# Minibinder mutations against tRNA (adenine-N1)-methyltransferase

The target was the tRNA (adenine-N1)-methyltransferase of Candidatus Methanomethylicaceae.

Target sequence: MTIEEGHEILLYVNEKKSWIVTAEQGKKFHTHKGIVDLGEIVGKPYGTEVRTTLGLSMKAIPVDYLDHLERVSRRTQIIYPKDIAIITLLANVRPGSRVVECGTGSGSLTSYLAMHAQPDGIVFTYEMREEFQRVARRNLEKMGVIEKVVMKLRDINEGIDEKDVDAVVLDMATPWQVVGLAKDALKMGGRLVSFSPTINQVEKTVEEMRGKGFLAVKTLELLMRTYKVKVNETRPDMIMVGHTGYIVSGRKG

Starting binder: EELEEFDPENIVEGELLTYEELIEALEEGEYVTDEENATVEYEGVETKMTKEGFEKLKEKAKELQ

Here is the predicted structure of the unmutated complex.
């Protein structure tokens, strides 16, 4: 397989330094460690060694979704990849799924939902702030899923247009206010999943879900510990990202 | 406080960002150029600008040192 004109690639130095670039004739990528001629990569096999003008050596490898997710804009609220993964699982997103998302944000969760609903599924995502929607659109385009996303610039409290959807995902400040609307949009047995930074939001959301008759209401938090692995010196990393948010899930009953 | 927006006449493609945003991105040292244009990315948002606009951006960055 060879790198084609216009394709994104990952220029990988090490676990702490890499860049997503587009292989294009006549373009140069500038860094503090020198310049890369992006045209010289075109036609080369993946895995080729690339050197900057200052001698930094890198590998040119394919870009994947995790690479994109880890580099999403911080102009909007960020959901960590571990949380995106479990939200998508708890929402039972499958090929053909119709999913409503309340709170588009950066589009990182949106893109992952859309990826898992392919080829026949679709994500309807609601965002009330135009600047966030613009960022999300660009991210969805870069990730190649824009055609599977319907973006709506609307305050979700004004209503959800879709009916009989497979899942509703809430990433917003007041999810409890939307639980009733989500129930109306969901098919019977459909999944509601909410992401909240605080326990008070969780409590209000769970109370509302139970009051609306949602079944199998669960609340969880994922803690991820990474390790530094070296023969006879293996240990957990000294710094751990602790609390990132709470996840509430339930089923329409 | 009001932030000065980049000169729209020098935008080839992409978003209209402020000089402050573009200067912050330029200080990261990572951008793309070709014979006619420079493309600067700030937090996932790209601005493709003319070489003239890019030179003005660099000049503005020196003024704010």
């Amino acid at each position: 397989m060879t790198i084609e004109e216009g394709h994104e690639i990952l220029l990988y130095v090490n676990e702490k330094k890499s860049w997503i670039v587009t292989a294009e004739q006549g373009k140069k990528f500038h860094t503090h460690k020198g310049i890369v001629d992006l045209g010289e990569i075109v036609g080369k096999p993946y895995g080729t060694e690339v050197r900057t003008t200052l001698g930094l050596s890198m590998k040119a490898i394919p870009v994947d979704y995790l690479d994109h997710l880890e580099r999403v804009s911080r102009r909007t609220q960020i959901i960590y990849p571990k949380d995106i993964a479990i939200i998508t699982l708890l929402a039972n997103v499958r090929p053909g799924s119709r999913v409503v998302e309340c709170g588009t944000g950066s589009g990182s969760l949106t893109s992952y939902l859309a990826m898992h609903a392919q080829p026949d599924g679709i994500v309807f995502t609601y965002e009330m702030r135009e600047e966030f929607q613009r960022v999300a659109r660009r991210n969805l385009e870069k990730m190649g899923v824009i055609e599977k996303v319907v973006m709506k610039l609307r305050d979700i409290n004004e209503g959800i247009d879709e009916k009989d959807v497979d899942a509703v995902v809430l990433d917003m400040a007041t999810p409890w206010q939307v639980v009733g609307l989500a129930k109306d949009a969901l098919k019977m047995g459909g999944r509601l999943v909410s992401f909240s930074p605080t326990i008070n939001q969780v409590e209000k959301t769970v109370e509302e879900m139970r009051g609306k008759g949602f079944l199998a209401v669960k609340t969880l938090e994922l803690l991820m510990r990474t390790y530094k692995v070296k023969v006879n010196e293996t240990r957990p990393d000294m710094i751990m990202v602790g609390h990132t948010g709470y996840i509430v899930s339930g089923r329409k009953g | 406080e009001e932030l000065e927006e980049f000169d729209p006449e020098n935008i080839v493609e992409g978003e209209l960002l402020t000089y402050e945003e573009l200067i912050e991105a330029l200080e990261e040292g990572e951008y793309v150029t070709d014979e006619e244009n420079a493309t600067v990315e700030y937090e996932g948002v790209e601005t493709k600008m003319t070489k003239e606009g890019f030179e003005k951006l660099k000049e503005k960055a020196k003024e704010l040192q």

All structures and effects on binding here are a prediction model's best guesses, and none was measured.

## T33→S

The starting binder served as the first template, the running best against which candidates were compared. Its T33, in strand 1, paired backbones with target K28 and both hydrogen-bonded to and packed against target H30. T33→S was predicted to be harmful, and the binder had no reliable placement. Serine keeps the hydroxyl but lacks the methyl, which probably supported the packing and the strand.

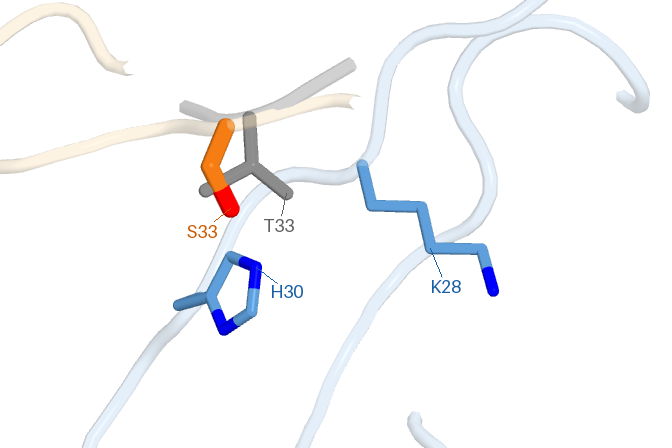
T33→S overlaid on the template's pose, with the old side chain gray, the new one orange, and target K28 and H30 blue. Only one of the repeated predictions is pictured each time, with dashes for its possible hydrogen bonds; some don't hold up in repeat predictions, and the text doesn't count them.

## E35→K

Binder loop residue E35 only grazed target G26. Reversing its charge was predicted to be harmless but no improvement, so the template stayed. Lysine grazed G26 too, suggesting that charge mattered little here.

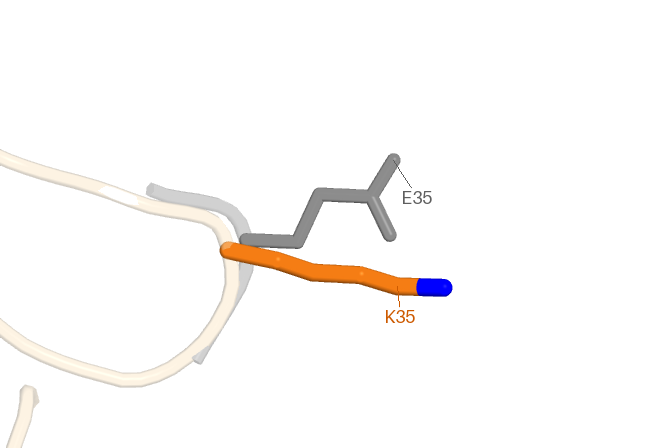
E35→K, with no target residue near enough to draw.

## G29→N + E35→D

Binder G29, in a loop, made a backbone hydrogen bond to target H32, while E35 brushed target G26. The pair was predicted to be harmful. With no dependable pose to inspect, neither mutation could be singled out.

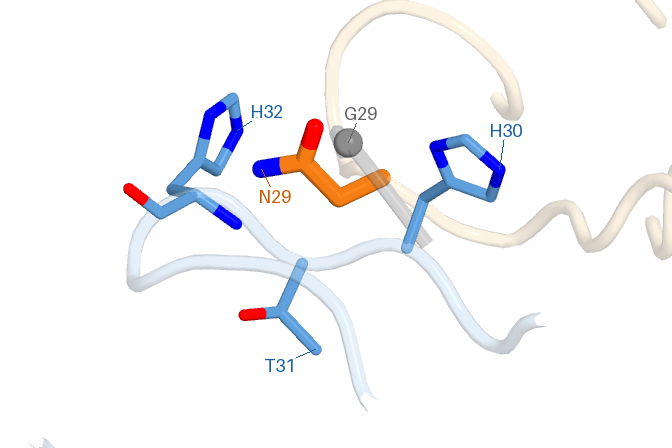
G29→N overlaid on the template's pose, beside target H30, T31 and H32.

## E36→K + E46→N

Binder loop residue E36 had no lasting target contact, whereas E46, in strand 3, formed a salt bridge with target K142. This candidate was predicted to be harmless, without a gain, and was not kept. Neither new side chain held a contact, so the K142 bridge seemed dispensable.

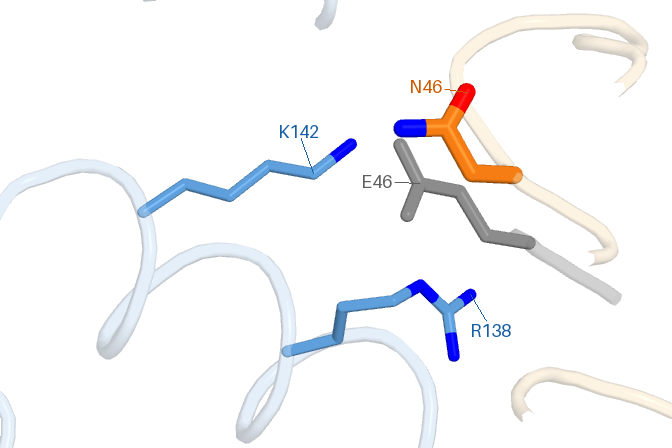
E46→N near target R138 and K142.

## E15→V + V45→I

In the binder's loops, E15 formed a salt bridge with target R134 and V45 packed against target V135. Mutating both was predicted to be harmful and left the pose uncertain. Valine cannot form that bridge and isoleucine needs more room, so either could have been responsible.

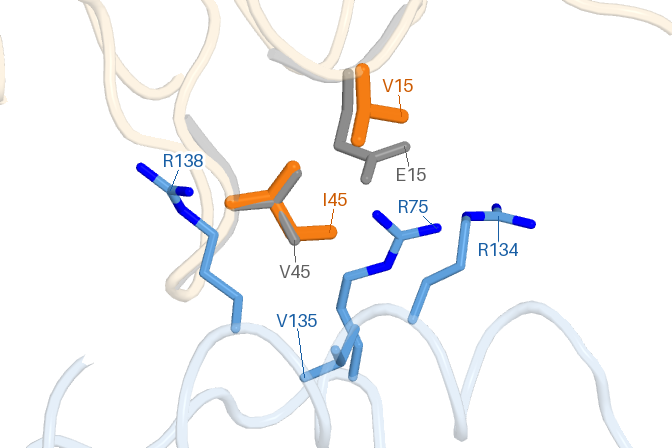
E15→V + V45→I overlaid on the template's pose, with target R75, R134, V135 and R138.

## E28→N

Binder E28, in helix 1, hydrogen-bonded through its backbone to target H32. Asparagine was predicted to be neutral and was not adopted. A backbone bond may tolerate another side chain, but the pose was too uncertain to confirm that it survived.

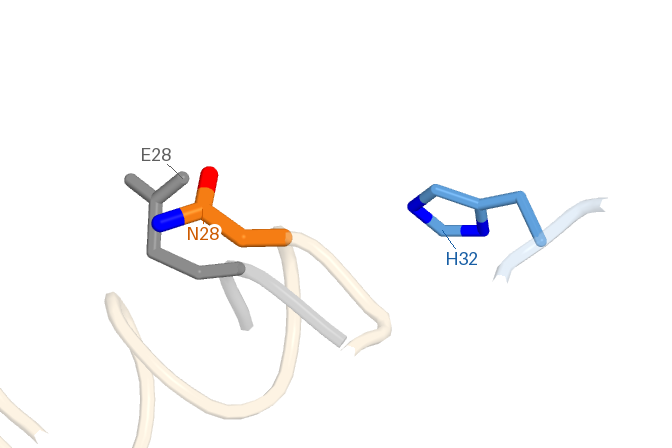
E28→N beside target H32.

## T33→I + E43→D

Binder T33 engaged target K28 and H30, while loop residue E43 made a backbone hydrogen bond to target S73 and packed against R74. Together the mutations were predicted to be harmful, and no trustworthy pose emerged. Isoleucine lacks a hydroxyl and aspartate shortens the reach, but this candidate could not separate their effects.

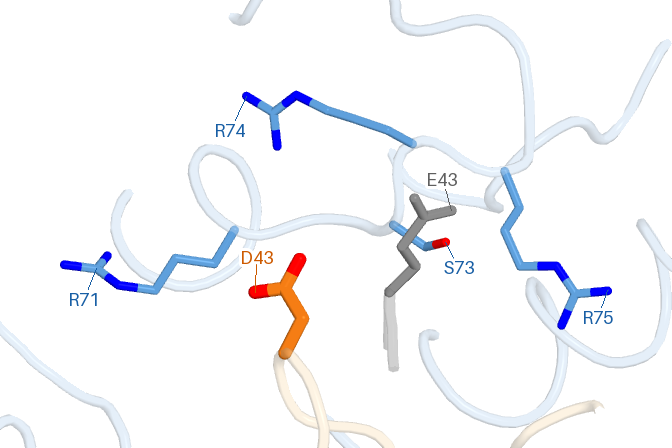
E43→D overlaid on the template's pose, with target R71, S73, R74 and R75.

## E46→S

This mutation replaced the binder's salt-bridge partner for target K142. It was predicted to be harmless, though no better, and the template stood. Serine hydrogen-bonded to target R138 instead, again suggesting that K142 was optional.

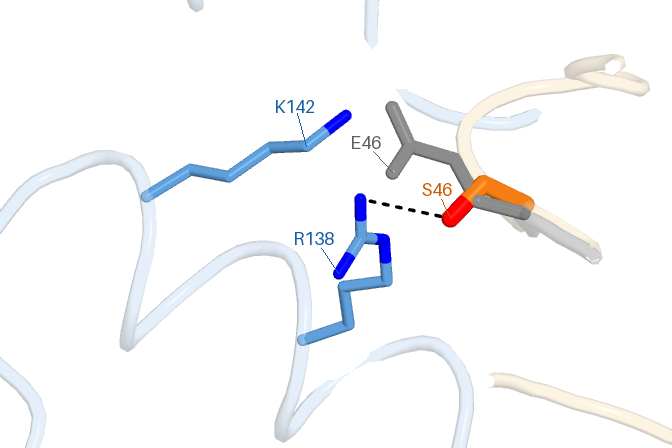
E46→S with target R138 and K142.

## E21→V + V32→A

Binder E21, in helix 1, formed a salt bridge with target R75, and V32, in strand 1, packed against target K27 and F29. The prediction for the pair was harmful, with no convincing placement. Losing the charge, shrinking the hydrophobic side chain, or both could have been the cause.

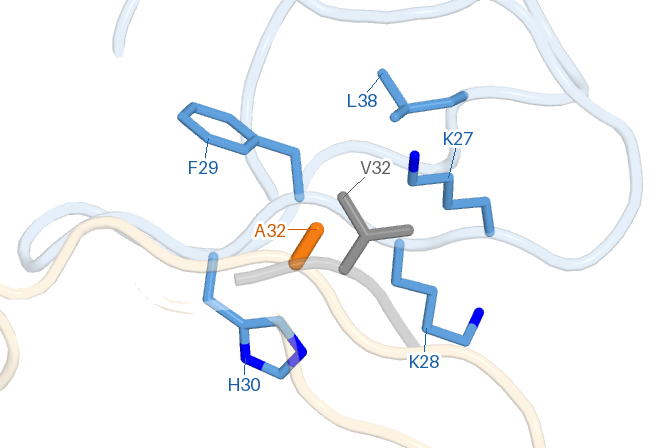
V32→A among target K27, K28, F29, H30 and L38.

## G29→H

Binder G29 reached target H32 through its backbone. Histidine was predicted to be neutral and was not retained. Glycine thus did not appear essential, although the doubtful pose left histidine's contacts unknown.

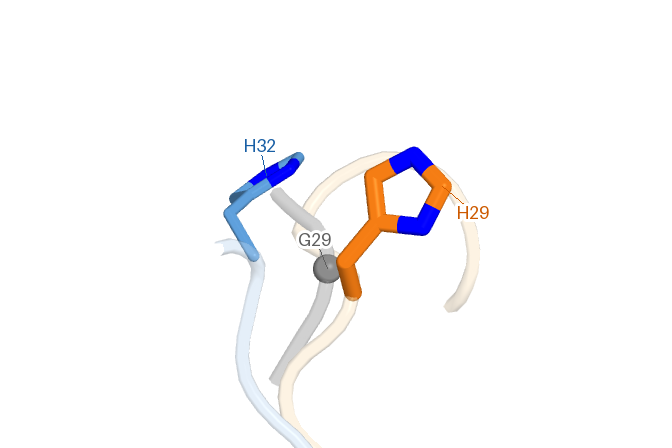
G29→H next to target H32.

## A38→G + G44→S

Binder A38, in strand 2, had no stable target contact, and loop residue G44 lightly touched target S73, N139 and K142. The pair was predicted to be helpful and became the template.

G38 still made no steady contact, but S44 formed a backbone hydrogen bond to target R75. Elsewhere, binder V32 gained packing against target L38, and binder E35 paired backbones with target G26. The binder may have settled into a better fit, though neither mutation was tried alone.

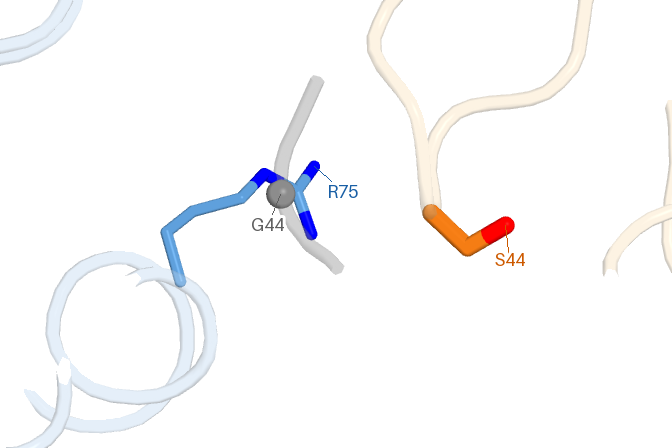
G44→S beside target R75, with the old binder overlaid on the new pose.

## E28→K + V32→P + V45→A

Binder E28 made its backbone bond to target H32, V32 packed against target K27, F29 and L38, and V45 just reached target R75. This combination was predicted to be very harmful, leaving no credible pose. Proline was a likely culprit because it lacks a backbone NH and disrupts strands, but the other mutations may have contributed.

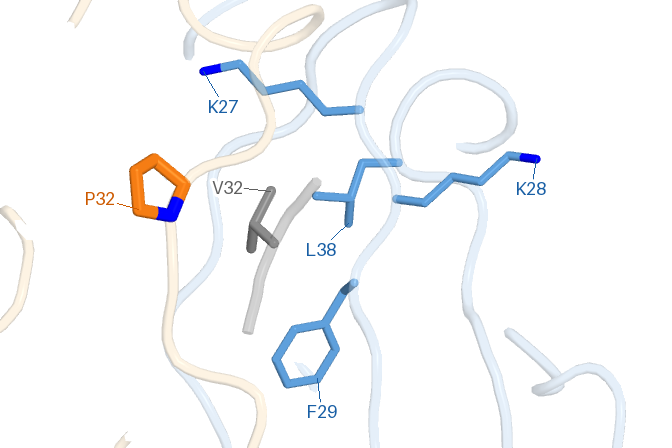
V32→P overlaid on the template's pose, with target K27, K28, F29 and L38.

## E30→H

Binder loop residue E30 formed a salt bridge with target K17, hydrogen-bonded to W19, and packed against W19, F29 and T31. Histidine was predicted to be harmless but brought no advantage, so it was dropped.

It kept the packing without the polar bonds. Binder E43 gained packing against target R71, while binder E35 lost its backbone bond to target G26. Covering this aromatic patch may have mattered more than charge.

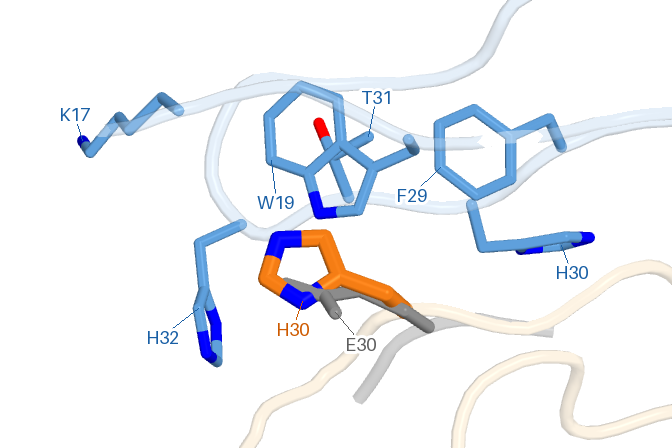
E30→H with target K17, W19, F29, H30, T31 and H32.

## Y42→F

Binder Y42, in strand 2, had no persistent contact with the target. Removing its hydroxyl was predicted to be very helpful, and this candidate became the template.

F42 only skimmed target R75, too little to explain the gain. Its binder neighbor E43, however, gained packing against target W19 and a salt bridge with R74. The effect was probably indirect, perhaps through a repositioned loop.

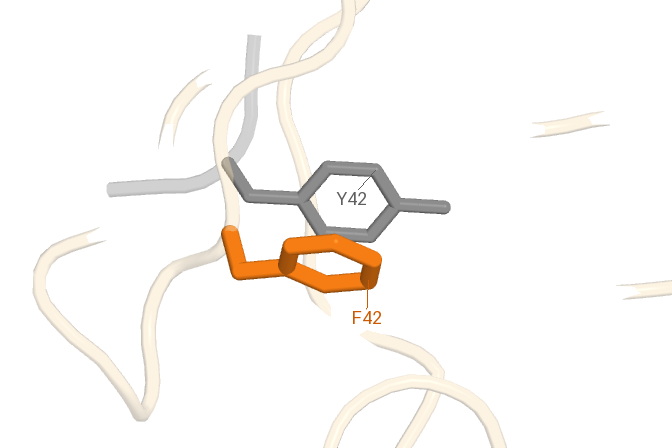
Y42→F, with no target residue close enough to show.

## T33→I

Binder T33 still paired backbones with target K28, and hydrogen-bonded to and packed against target H30. On its own, isoleucine was predicted to be harmful.

The K28 pairing and H30 packing survived, but the hydrogen bond to H30 vanished, as did binder E35's backbone bond to target G26. Taken with the serine result, this suggested that the site needed both threonine's hydroxyl and its branched shape.

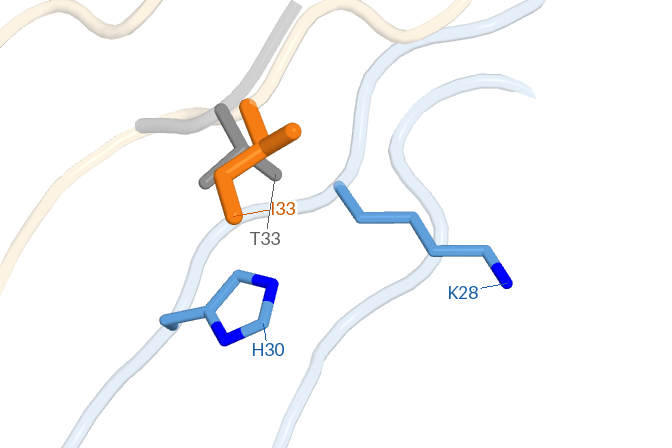
T33→I with target K28 and H30.

## E28→H + E35→D + E46→I

Binder E28 and E35 made backbone bonds to target H32 and G26, respectively. Binder E46 now packed against target R75 and formed salt bridges with R75 and R138. The three mutations together were predicted to be harmful.

H28 kept its bond, D35 merely brushed G26, and I46 only packed against R138. Binder E30 lost its bridge to target K17, and binder E43 its backbone bond to target R75. New contacts from binder E15 and V45 to target R75, and from binder E30 to target T31, apparently did not compensate. Lost polar bonds were a plausible cause, but no single mutation could be blamed.

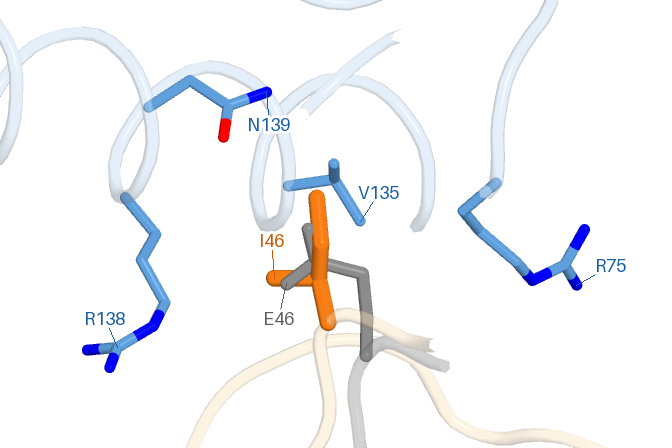
E46→I among target R75, V135, R138 and N139.

## E36→K + E43→D + E46→H

Binder E36 had no steady contact. E43 packed against target W19, formed a salt bridge with R74 and made a backbone bond to R75, while binder E46 bridged target R75 and R138. This set was predicted to be helpful and was carried forward.

K36 grazed target G26, and D43 traded the old contacts for a salt bridge with target R71. H46 hydrogen-bonded to target R75 and packed against R75 and R138. Histidine's flat, polar ring can suit arginines, but the credit belonged to the set as a whole.

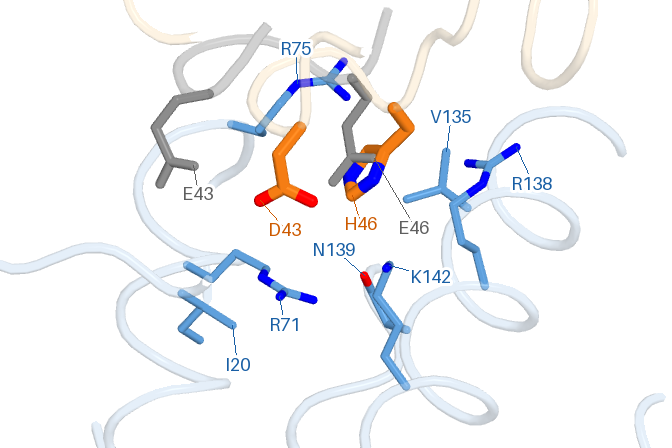
E43→D + E46→H with target I20, R71, R75, V135, R138, N139 and K142.

## The best design and what the target wants

The best design carried E36→K + A38→G + Y42→F + E43→D + G44→S + E46→H. It was predicted to bind far better than the start, with a confidently modelled interface.

Final binder: EELEEFDPENIVEGELLTYEELIEALEEGEYVTDEKNGTVEFDSVHTKMTKEGFEKLKEKAKELQ

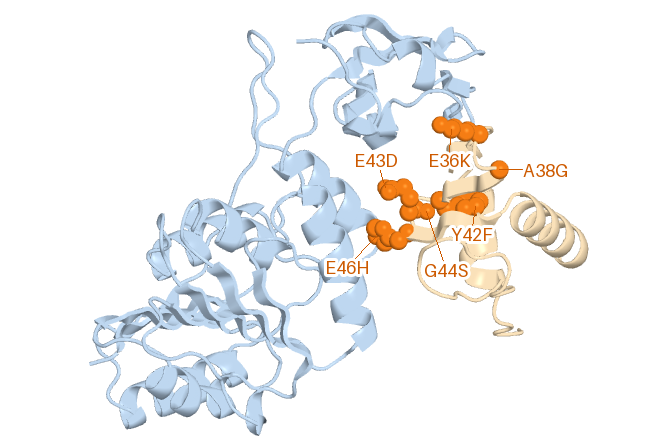
The final complex, with the target pale blue, the binder pale orange and the mutated side chains as orange spheres.

The predictions favored a binder strand running along target K27 to H30. Binder Y31 paired backbones with target H30 and T33 with target K28, while D34 packed against target K27. Position 33 preferred threonine to serine or isoleucine. Position 32 appeared to need a strand-forming hydrophobic residue such as valine against target K27, F29 and L38. Alanine and proline there looked risky, although both were tried only in combinations.

On either side, binder E27 and E28 made backbone bonds to target H32, and binder E35 paired with target G26 and formed a salt bridge with K28. Aspartate at 35 appeared only in candidates predicted to be harmful, never alone. At binder position 30, either glutamate or histidine could cover target W19 and F29.

Around the target's arginines, the predictions favored acidic or polar partners: binder E15 for R134, D43 for R71, and H46 for R75 and R138. A bridge to target K142 seemed unnecessary. Finally, they strongly favored phenylalanine over tyrosine at binder position 42, even though it hardly touched the target.